How does a protein take hold of a surface where greasy side chains on strands lie right beside loops carrying acidic groups? Burying the first kind is usually favorable, while burying the second costs energy unless something replaces the water around them. That is the problem at this site on an acetyltransferase from Pseudomonadota, and our binder is a nanobody. Every structure here is a computer prediction, and every outcome is calculated from the modelled interface rather than measured.

Here is the target: MMTTPIGEPSDTIHIGPATTRHFCNLRNVELASFETLRAAGAVTGDPAASSDEELQVYLDAGLLLAAFDGTESSVGYAGGYISEGWLHIGEVDVHPEWQRQGIGRRLINALLTEGRTRHLVGAMLTTDRFAPFNAPFYSSLGFQAIEGDACPVRLKEILAAEAVKGLNPLRRVAMVLVF

And here is the starting nanobody: QVQLVESGGGLVQAGGSLRLSCAASGNISSIAVIGWYRQTPGSQRELVATIDSLPSWEAGNTNYVDSVKGRFTISGDNAKNTVYLQMSSLKPEDTAVYYCNLVQLNDETRAWRFYWGQGTQVTVSS

Folding the sequences together gives this model.
């Protein structure tokens, strides 16, 4: 079992754009963090990670950011895309050894800053309602839930697809931050 | 709840002007954003302009997409709960169904609600 590096892990981490050469490492972070989500009831089934095609969507949008440890390796990443004037945050992962050090917050804040610079309406995402690093975490950043029938059609379609993939629809929530 | 009614669409020659209205009725929150969107057949709705409600619809922050900057102006009238899109220097590519969207924060639940109007057709002939 690896432990958090002694001394200064989060203050040596820098947030910057990722490219295709980082895809393998980003998926490794995703797979490593999957068990944290499963233990909290947020996901089920076998571990899975984003495809090259999914990561390429974030890269093409200019919204694929990684938390680098001073090498080509990342300890976390976030990806998003723009739809209908909104920033959609599609993925945020931090390696278990680096969790609870504010890296996820830094990644999301970097995406939000870019969304504000592009004059978007706000940011949207879907997440688990109860896991502390999911909806409660996004609430601490100012996201608020969308009430049921008012949910935009695109987000309803995403939530429905999540249910088809086996995620518990009673646990899933769409959240919004208006800029 | 909330109802949004767009009006003011129609046929106009290139270079012309139209003013669209979005009248909101029902429980309107003090924290809200109204956006104008447009859609052509076979495409997703695209954002055109936004105005927020703080400190009032008349004084709210506005944003525009690049393709309409300098030609379209969004504005509001608190007393009428109405937001306007003044469209000038219209081009054939502005032809679309224009929709009003309201996103507002429910003060009691602290949750966002979204509402859409039914749309109004704008046709710009060359």
């Amino acid at each position: 079992m690896m432990t958090t590096p002694i001394g200064e892990p989060s203050d040596t981490i820098h947030i910057g754009p990722a490219t295709t050469r980082h895809f393998c490492n980003l998926r490794n972070v995703e797979l490593a963090s999957f068990e944290t989500l499963r233990a909290a009831g947020a996901v089920t089934g076998d571990p899975a990670a984003s495809s090259d095609e999914e990561l390429q969507v974030y890269l093409d949008a200019g919204l694929l950011l990684a938390a680098f440890d001073g090498t080509e390796s990342s300890v976390g990443y976030a990806g998003g895309y723009i739809s209908e004037g909104w920033l959609h945050i599609g993925e945020v992962d931090v390696h278990p050894e680096w969790q609870r050090q504010g890296i996820g917050r830094r990644l999301i804040n970097a995406l939000l800053t870019e969304g504000r610079t592009r004059h978007l309406v706000g940011a949207m995402l879907t997440t688990d309602r109860f896991a502390p690093f999911n909806a409660p975490f996004y609430s601490s950043l100012g996201f608020q839930a969308i009430e049921g029938d008012a949910c935009p059609v695109r987000l309803k379609e995403i939530l429905a697809a999540e249910a088809v993939k086996g995620l518990n629809p009673l646990r899933r929530v769409a959240m919004v931050l208006v800029f | 709840q909330v109802q949004l009614v767009e009006s003011g669409g129609g046929l106009v020659q290139a270079g012309g002007s139209l003013r669209l209205s979005c009248a909101a009725s029902g429980n309107i929150s003090s924290i809200a954003v109204i956006g104008w969107y447009r859609q052509t057949p076979g495409s997703q709705r695209e954002l055109v302009a936004t105005i927020d409600s703080l400190p009032s619809w008349e004084a709210g922050n506005t944003n525009y997409v690049d393709s309409v900057k300098g030609r379209f102006t969004i504005s509001g009238d608190n007393a009428k709960n109405t937001v306007y899109l003044q469209m000038s220097s219209l081009k054939p590519e502005d032809t679309a169904v224009y929709y009003c969207n309201l996103v507002q924060l429910n003060d009691e639940t602290r949750a966002w609600r979204f509402y859409w109007g039914q749309g109004t057709q704008v046709t710009v002939s060359s």

Numbering runs sequentially along each chain, not by an antibody scheme. At the outset, the nanobody's framework meets the target around Glu84, Trp86, His119 and Val121, while its CDR3 loop lies along the target's stretch from Gln144 to Pro152. Each trial makes one replacement in the best design so far, the incumbent, and is judged against it.

We begin in CDR2 with aspartate 52 to arginine, and the design is predicted to bind far better. The aspartate has no steady partner, whereas the arginine hydrogen-bonds to the backbone of the target's Phe179. A long hydrogen-bond donor probably suits this spot in a way that a short acid cannot. This design becomes the incumbent.

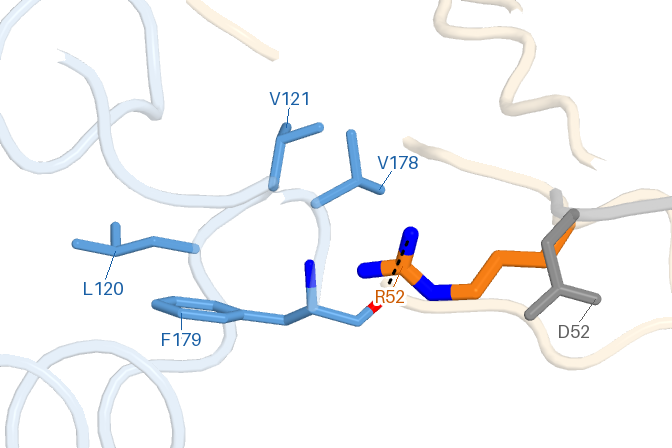
Aspartate 52 (gray, the old side chain) to arginine (orange, the new one), with target residues Leu120, Val121, Val178 and Phe179 in blue. Throughout, dashed lines are the polar contacts of just the one model drawn; the text follows the consensus of the predictions, so the two can differ.

With phenylalanine 114 to histidine, in CDR3, the modelled interaction gets much weaker. The phenylalanine nestles among the target's Trp86, Met124, Ile146, Pro152 and Val176. The variant cannot be placed reliably, so we can only infer that a smaller, more polar ring is a poor match for that hydrophobic cluster.

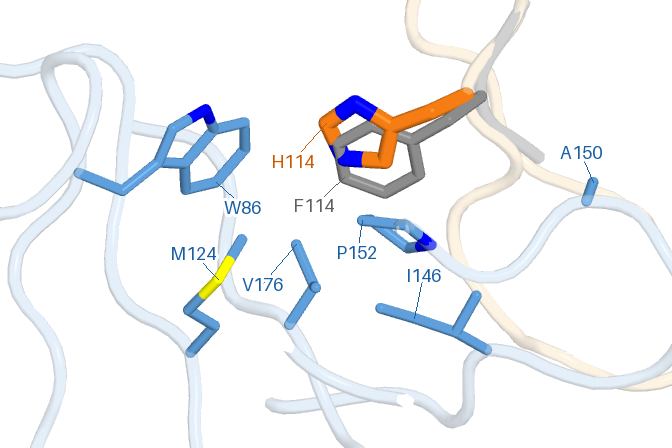
Phenylalanine 114 to histidine, overlaid on the incumbent's pose, among target residues Trp86, Met124, Ile146, Pro152 and Val176.

Changing threonine 50 to serine, in CDR2, gives a design predicted to bind worse. Threonine only grazes the target's Val121, and serine, a methyl group smaller, holds no steady contact. So faint a contact hardly explains the loss.

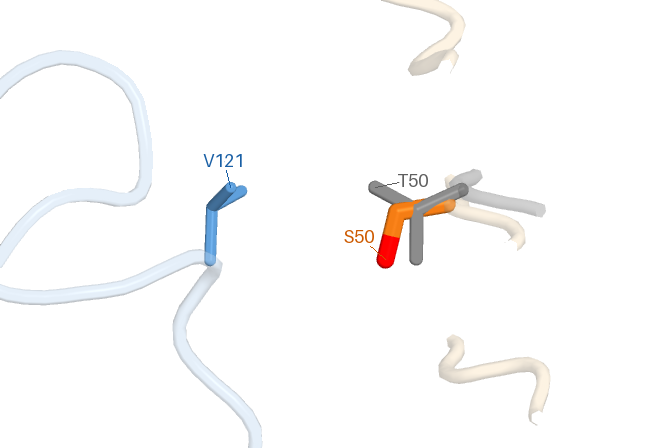
Threonine 50 to serine, beside the target's Val121.

Next comes tryptophan 112 to tyrosine, in CDR3, and the modelled interaction gets stronger. Either ring rests against the target's Gln144, Val176 and Val178. With tyrosine, the main chain pairs with the target's Glu147 as well as Ala145, a bond also seen in the starting design. Elsewhere, the binder's Tyr37 gains a hydrogen bond to target Trp86, and its Leu105 settles against Gln144. Perhaps the smaller ring lets the loop seat more comfortably. Tyr112 joins Arg52 in the incumbent.

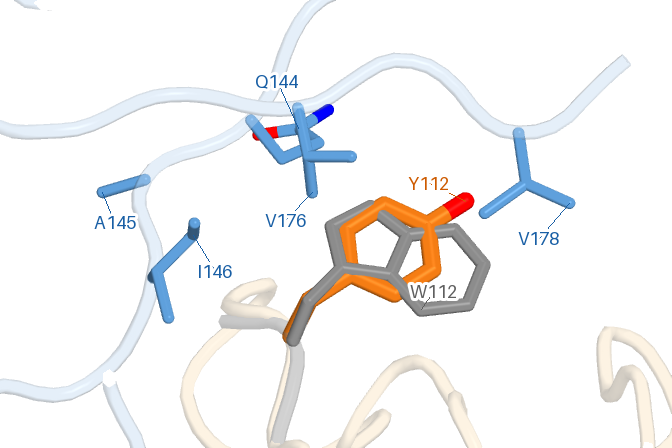
Tryptophan 112 to tyrosine, with target residues Gln144, Ala145, Ile146, Val176 and Val178.

Leucine 105 to aspartate, also in CDR3, is predicted to bind far worse. Packing against the target's Gln144 gives way to a hydrogen bond, and the binder's Arg113 loses its salt bridge to target Asp149. The new bond probably cannot repay the cost of bringing a carboxylate toward an already acidic region.

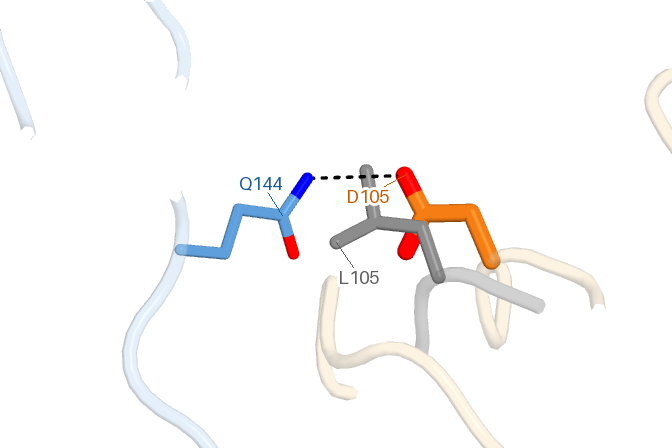
Leucine 105 to aspartate, beside the target's Gln144.

Take leucine 105 to tryptophan instead, and predicted binding is about the same. The large ring leans on the target's Gln144 as leucine does, while the binder's Ala111 loses touch with target Glu147. Extra nonpolar bulk seems tolerated but unrewarded, so leucine stays.

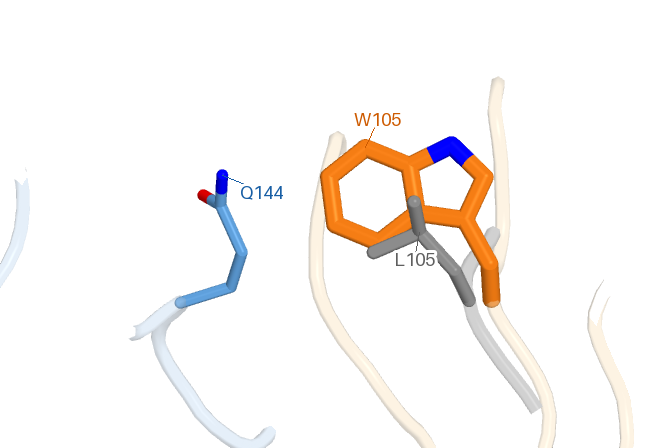
Leucine 105 to tryptophan, next to the target's Gln144.

The modelled interaction weakens with arginine 113 to tyrosine. This CDR3 arginine forms salt bridges with the target's Glu147 and Asp149, whereas tyrosine keeps only the packing against Ala150. Lost charge pairing is the likely cause, although contacts also shift elsewhere, including those of the binder's Tyr37 and Arg52.

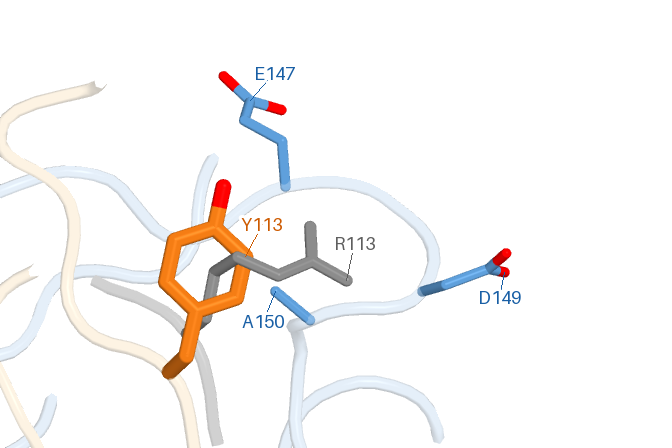
Arginine 113 to tyrosine, with target residues Glu147, Asp149 and Ala150.

Nearby, arginine 110 to histidine leaves the modelled interaction essentially unchanged. Arginine merely brushes the target's Gln144, and histidine brushes Gln144 and Ala145, which suggests a peripheral position. A salt bridge appears between binder Arg45 and target Glu84 without evident benefit, and the incumbent stands.

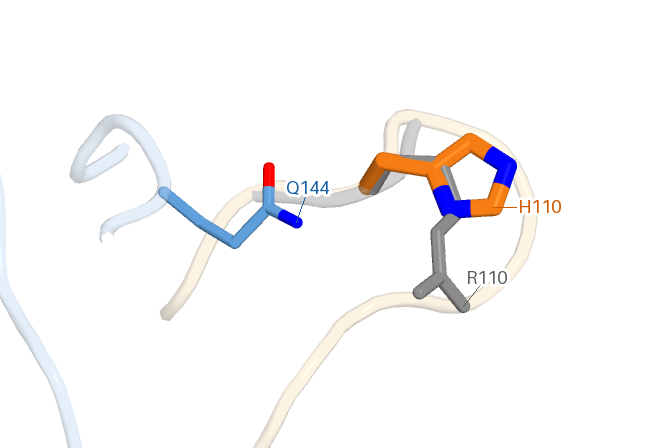
Arginine 110 to histidine, near the target's Gln144.

Over in CDR1, valine 33 to tyrosine is predicted to bind worse. Tyrosine keeps valine's contact with the target's Val121 and reaches Trp86 too. But the binder's Val103 comes off Trp86, and its Leu105 comes off target Gln144. The larger ring may win its contact by displacing a neighbor.

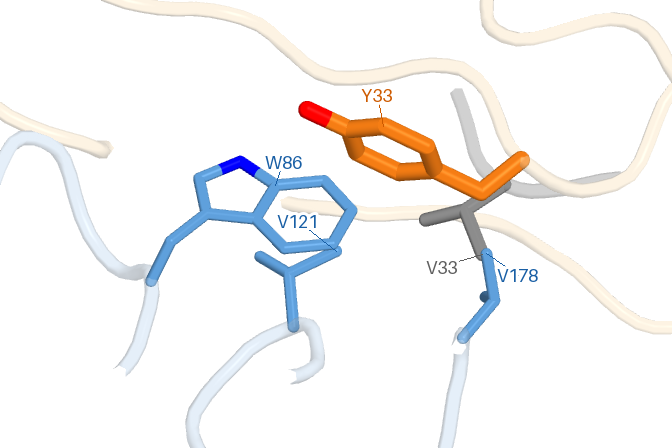
Valine 33 to tyrosine, with target residues Trp86, Val121 and Val178.

When we go from tyrosine 112 to leucine, the modelled interaction gets weaker. Leucine still touches the target's Val176, but loses Gln144, Val178 and the main-chain bonds to Ala145 and Glu147. Since tryptophan and tyrosine both span this patch, a broad aromatic face may be what holds the loop against the strands.

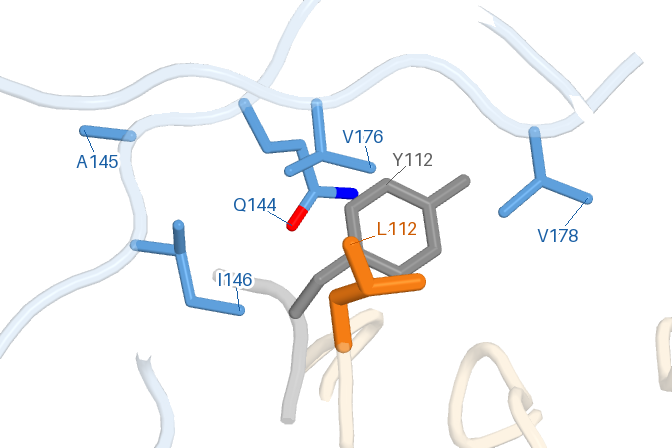
Tyrosine 112 to leucine, with target residues Gln144, Ala145, Ile146, Val176 and Val178.

Arginine 113 to histidine makes predicted binding worse. Like tyrosine, histidine retains the target's Ala150 but bridges to neither Glu147 nor Asp149, and here the binder's Phe114 also loses its main-chain bond to Ala150. Histidine is shorter and mostly uncharged at neutral pH, so both replacements point to a need for reach and positive charge.

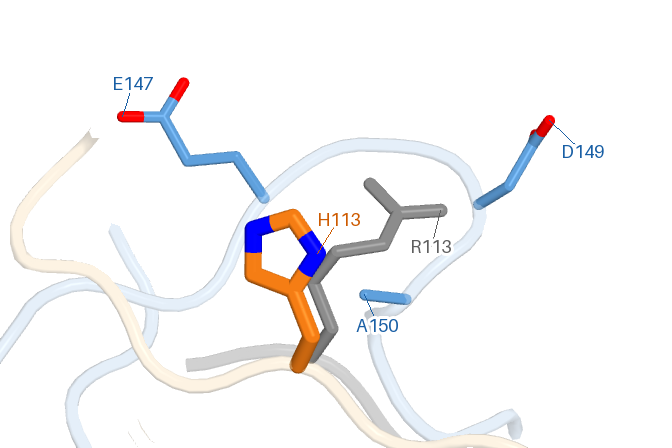
Arginine 113 to histidine, with target residues Glu147, Asp149 and Ala150.

With arginine 52 to lysine, the design is predicted to bind about as well. In the current incumbent, arginine hydrogen-bonds to the target's backbone at Leu120, Val121 and Phe179. Lysine keeps only the bond to Phe179, so a long, positive donor reaching that residue may be enough. Arginine is retained.

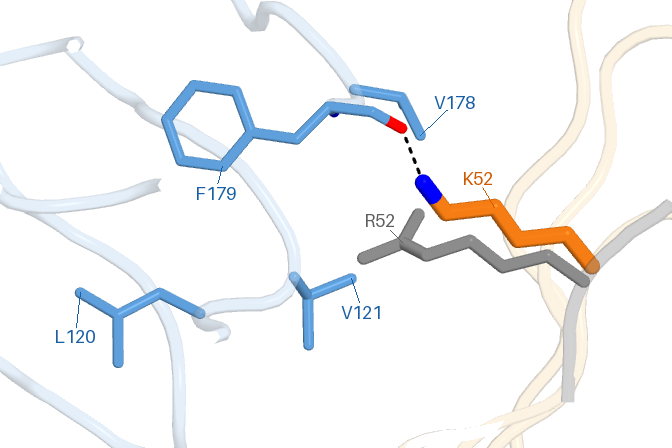
Arginine 52 to lysine, with target residues Leu120, Val121, Val178 and Phe179.

Phenylalanine 114 to leucine greatly weakens the modelled interaction. Leucine touches the target's Trp86 but gives up Met124, Ile146, Pro152 and Val176, along with the main-chain bond to Ala150. Being hydrophobic is apparently insufficient without the ring's size and shape.

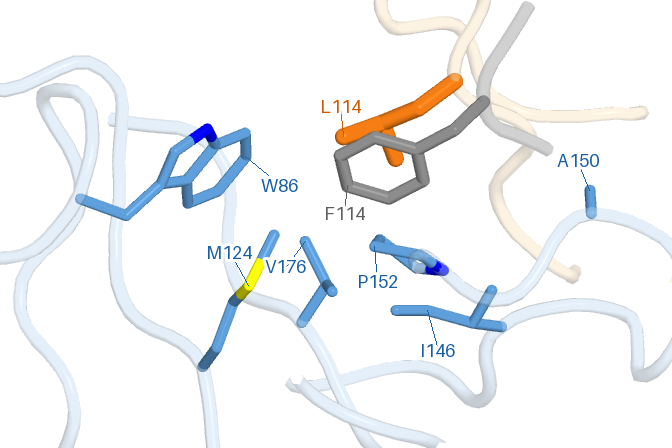
Phenylalanine 114 to leucine, among target residues Trp86, Met124, Ile146, Pro152 and Val176.

For valine 103 to aspartate, in CDR3, the prediction is far worse binding. Valine sits against the target's Trp86, and the variant yields no trustworthy pose to inspect. A plausible reading is that a carboxylate would shed water beside that ring and get little in return.

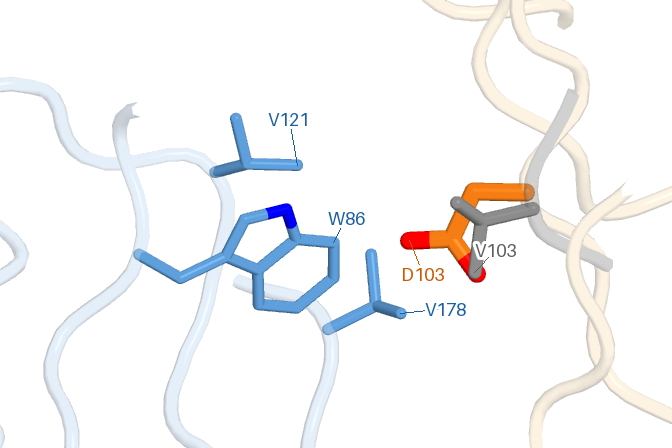
Valine 103 to aspartate, overlaid on the incumbent's pose, with target residues Trp86, Val121 and Val178.

The modelled interaction gets far weaker with phenylalanine 114 to asparagine. This variant's placement is too uncertain to read contacts from. A small polar amide presumably cannot fill the space between the target's Trp86, Met124 and Ile146, which fits the results for histidine and leucine.

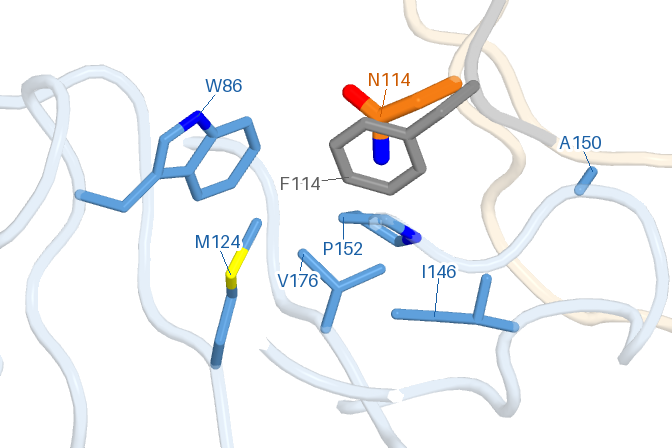
Phenylalanine 114 to asparagine, overlaid on the incumbent's pose, among target residues Trp86, Met124, Ile146, Pro152 and Val176.

Change arginine 52 to leucine, and the design is predicted to bind much worse. The hydrogen bonds to the target's backbone vanish, leaving a glancing touch on Phe179. In CDR3, Arg113 also loses the target's Asp149 and Ala150, and Phe114 loses its bond to Ala150. Leucine's side chain, like aspartate's, offers neither a donor nor a positive charge, which may be why both trail arginine and lysine.

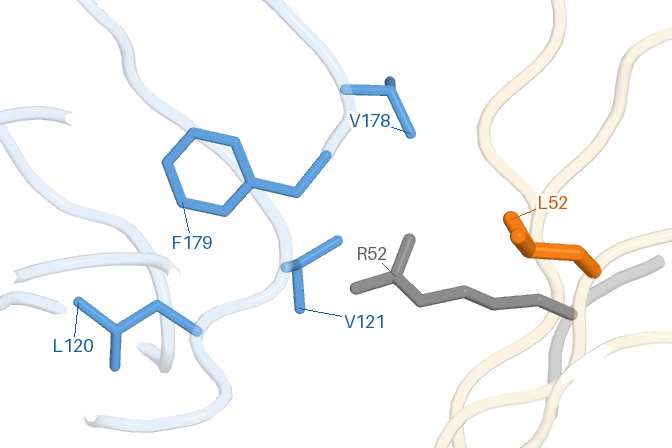
Arginine 52 to leucine, with target residues Leu120, Val121, Val178 and Phe179.

The best design overall therefore carries aspartate 52 to arginine and tryptophan 112 to tyrosine. It is predicted to bind far better than the start, and its interface is modelled with confidence.

Here is its sequence: QVQLVESGGGLVQAGGSLRLSCAASGNISSIAVIGWYRQTPGSQRELVATIRSLPSWEAGNTNYVDSVKGRFTISGDNAKNTVYLQMSSLKPEDTAVYYCNLVQLNDETRAYRFYWGQGTQVTVSS

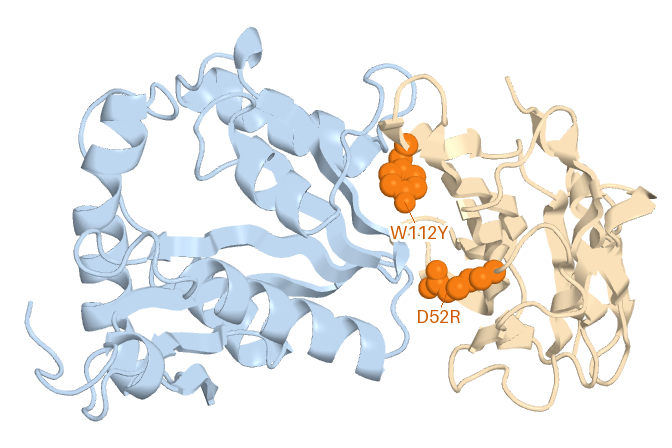
The whole final complex, with the target pale blue, the binder pale orange, and the binder's Arg52 and Tyr112 as orange spheres.

So what does this target want from a binder? The predictions favor aromatic rings in CDR3 over its hydrophobic strands: phenylalanine at 114 in the cluster around the target's Trp86 and Met124, and tyrosine at 112 across its Val176 and Val178, each backed by main-chain hydrogen bonds. They favor long, positive side chains alongside, with arginine or lysine at 52 reaching the target's backbone at Phe179, and arginine at 113 pairing with its Glu147 and Asp149.

In support, they favor keeping the binder's Val33, Thr50 and Val103, with leucine or tryptophan at 105, while 110 accepts arginine or histidine. They argue against aspartate at 52, 103 or 105, a bulky ring at 33, an uncharged residue at 52 or 113, a leucine in place of the ring at 112, and a smaller or more polar side chain at 114.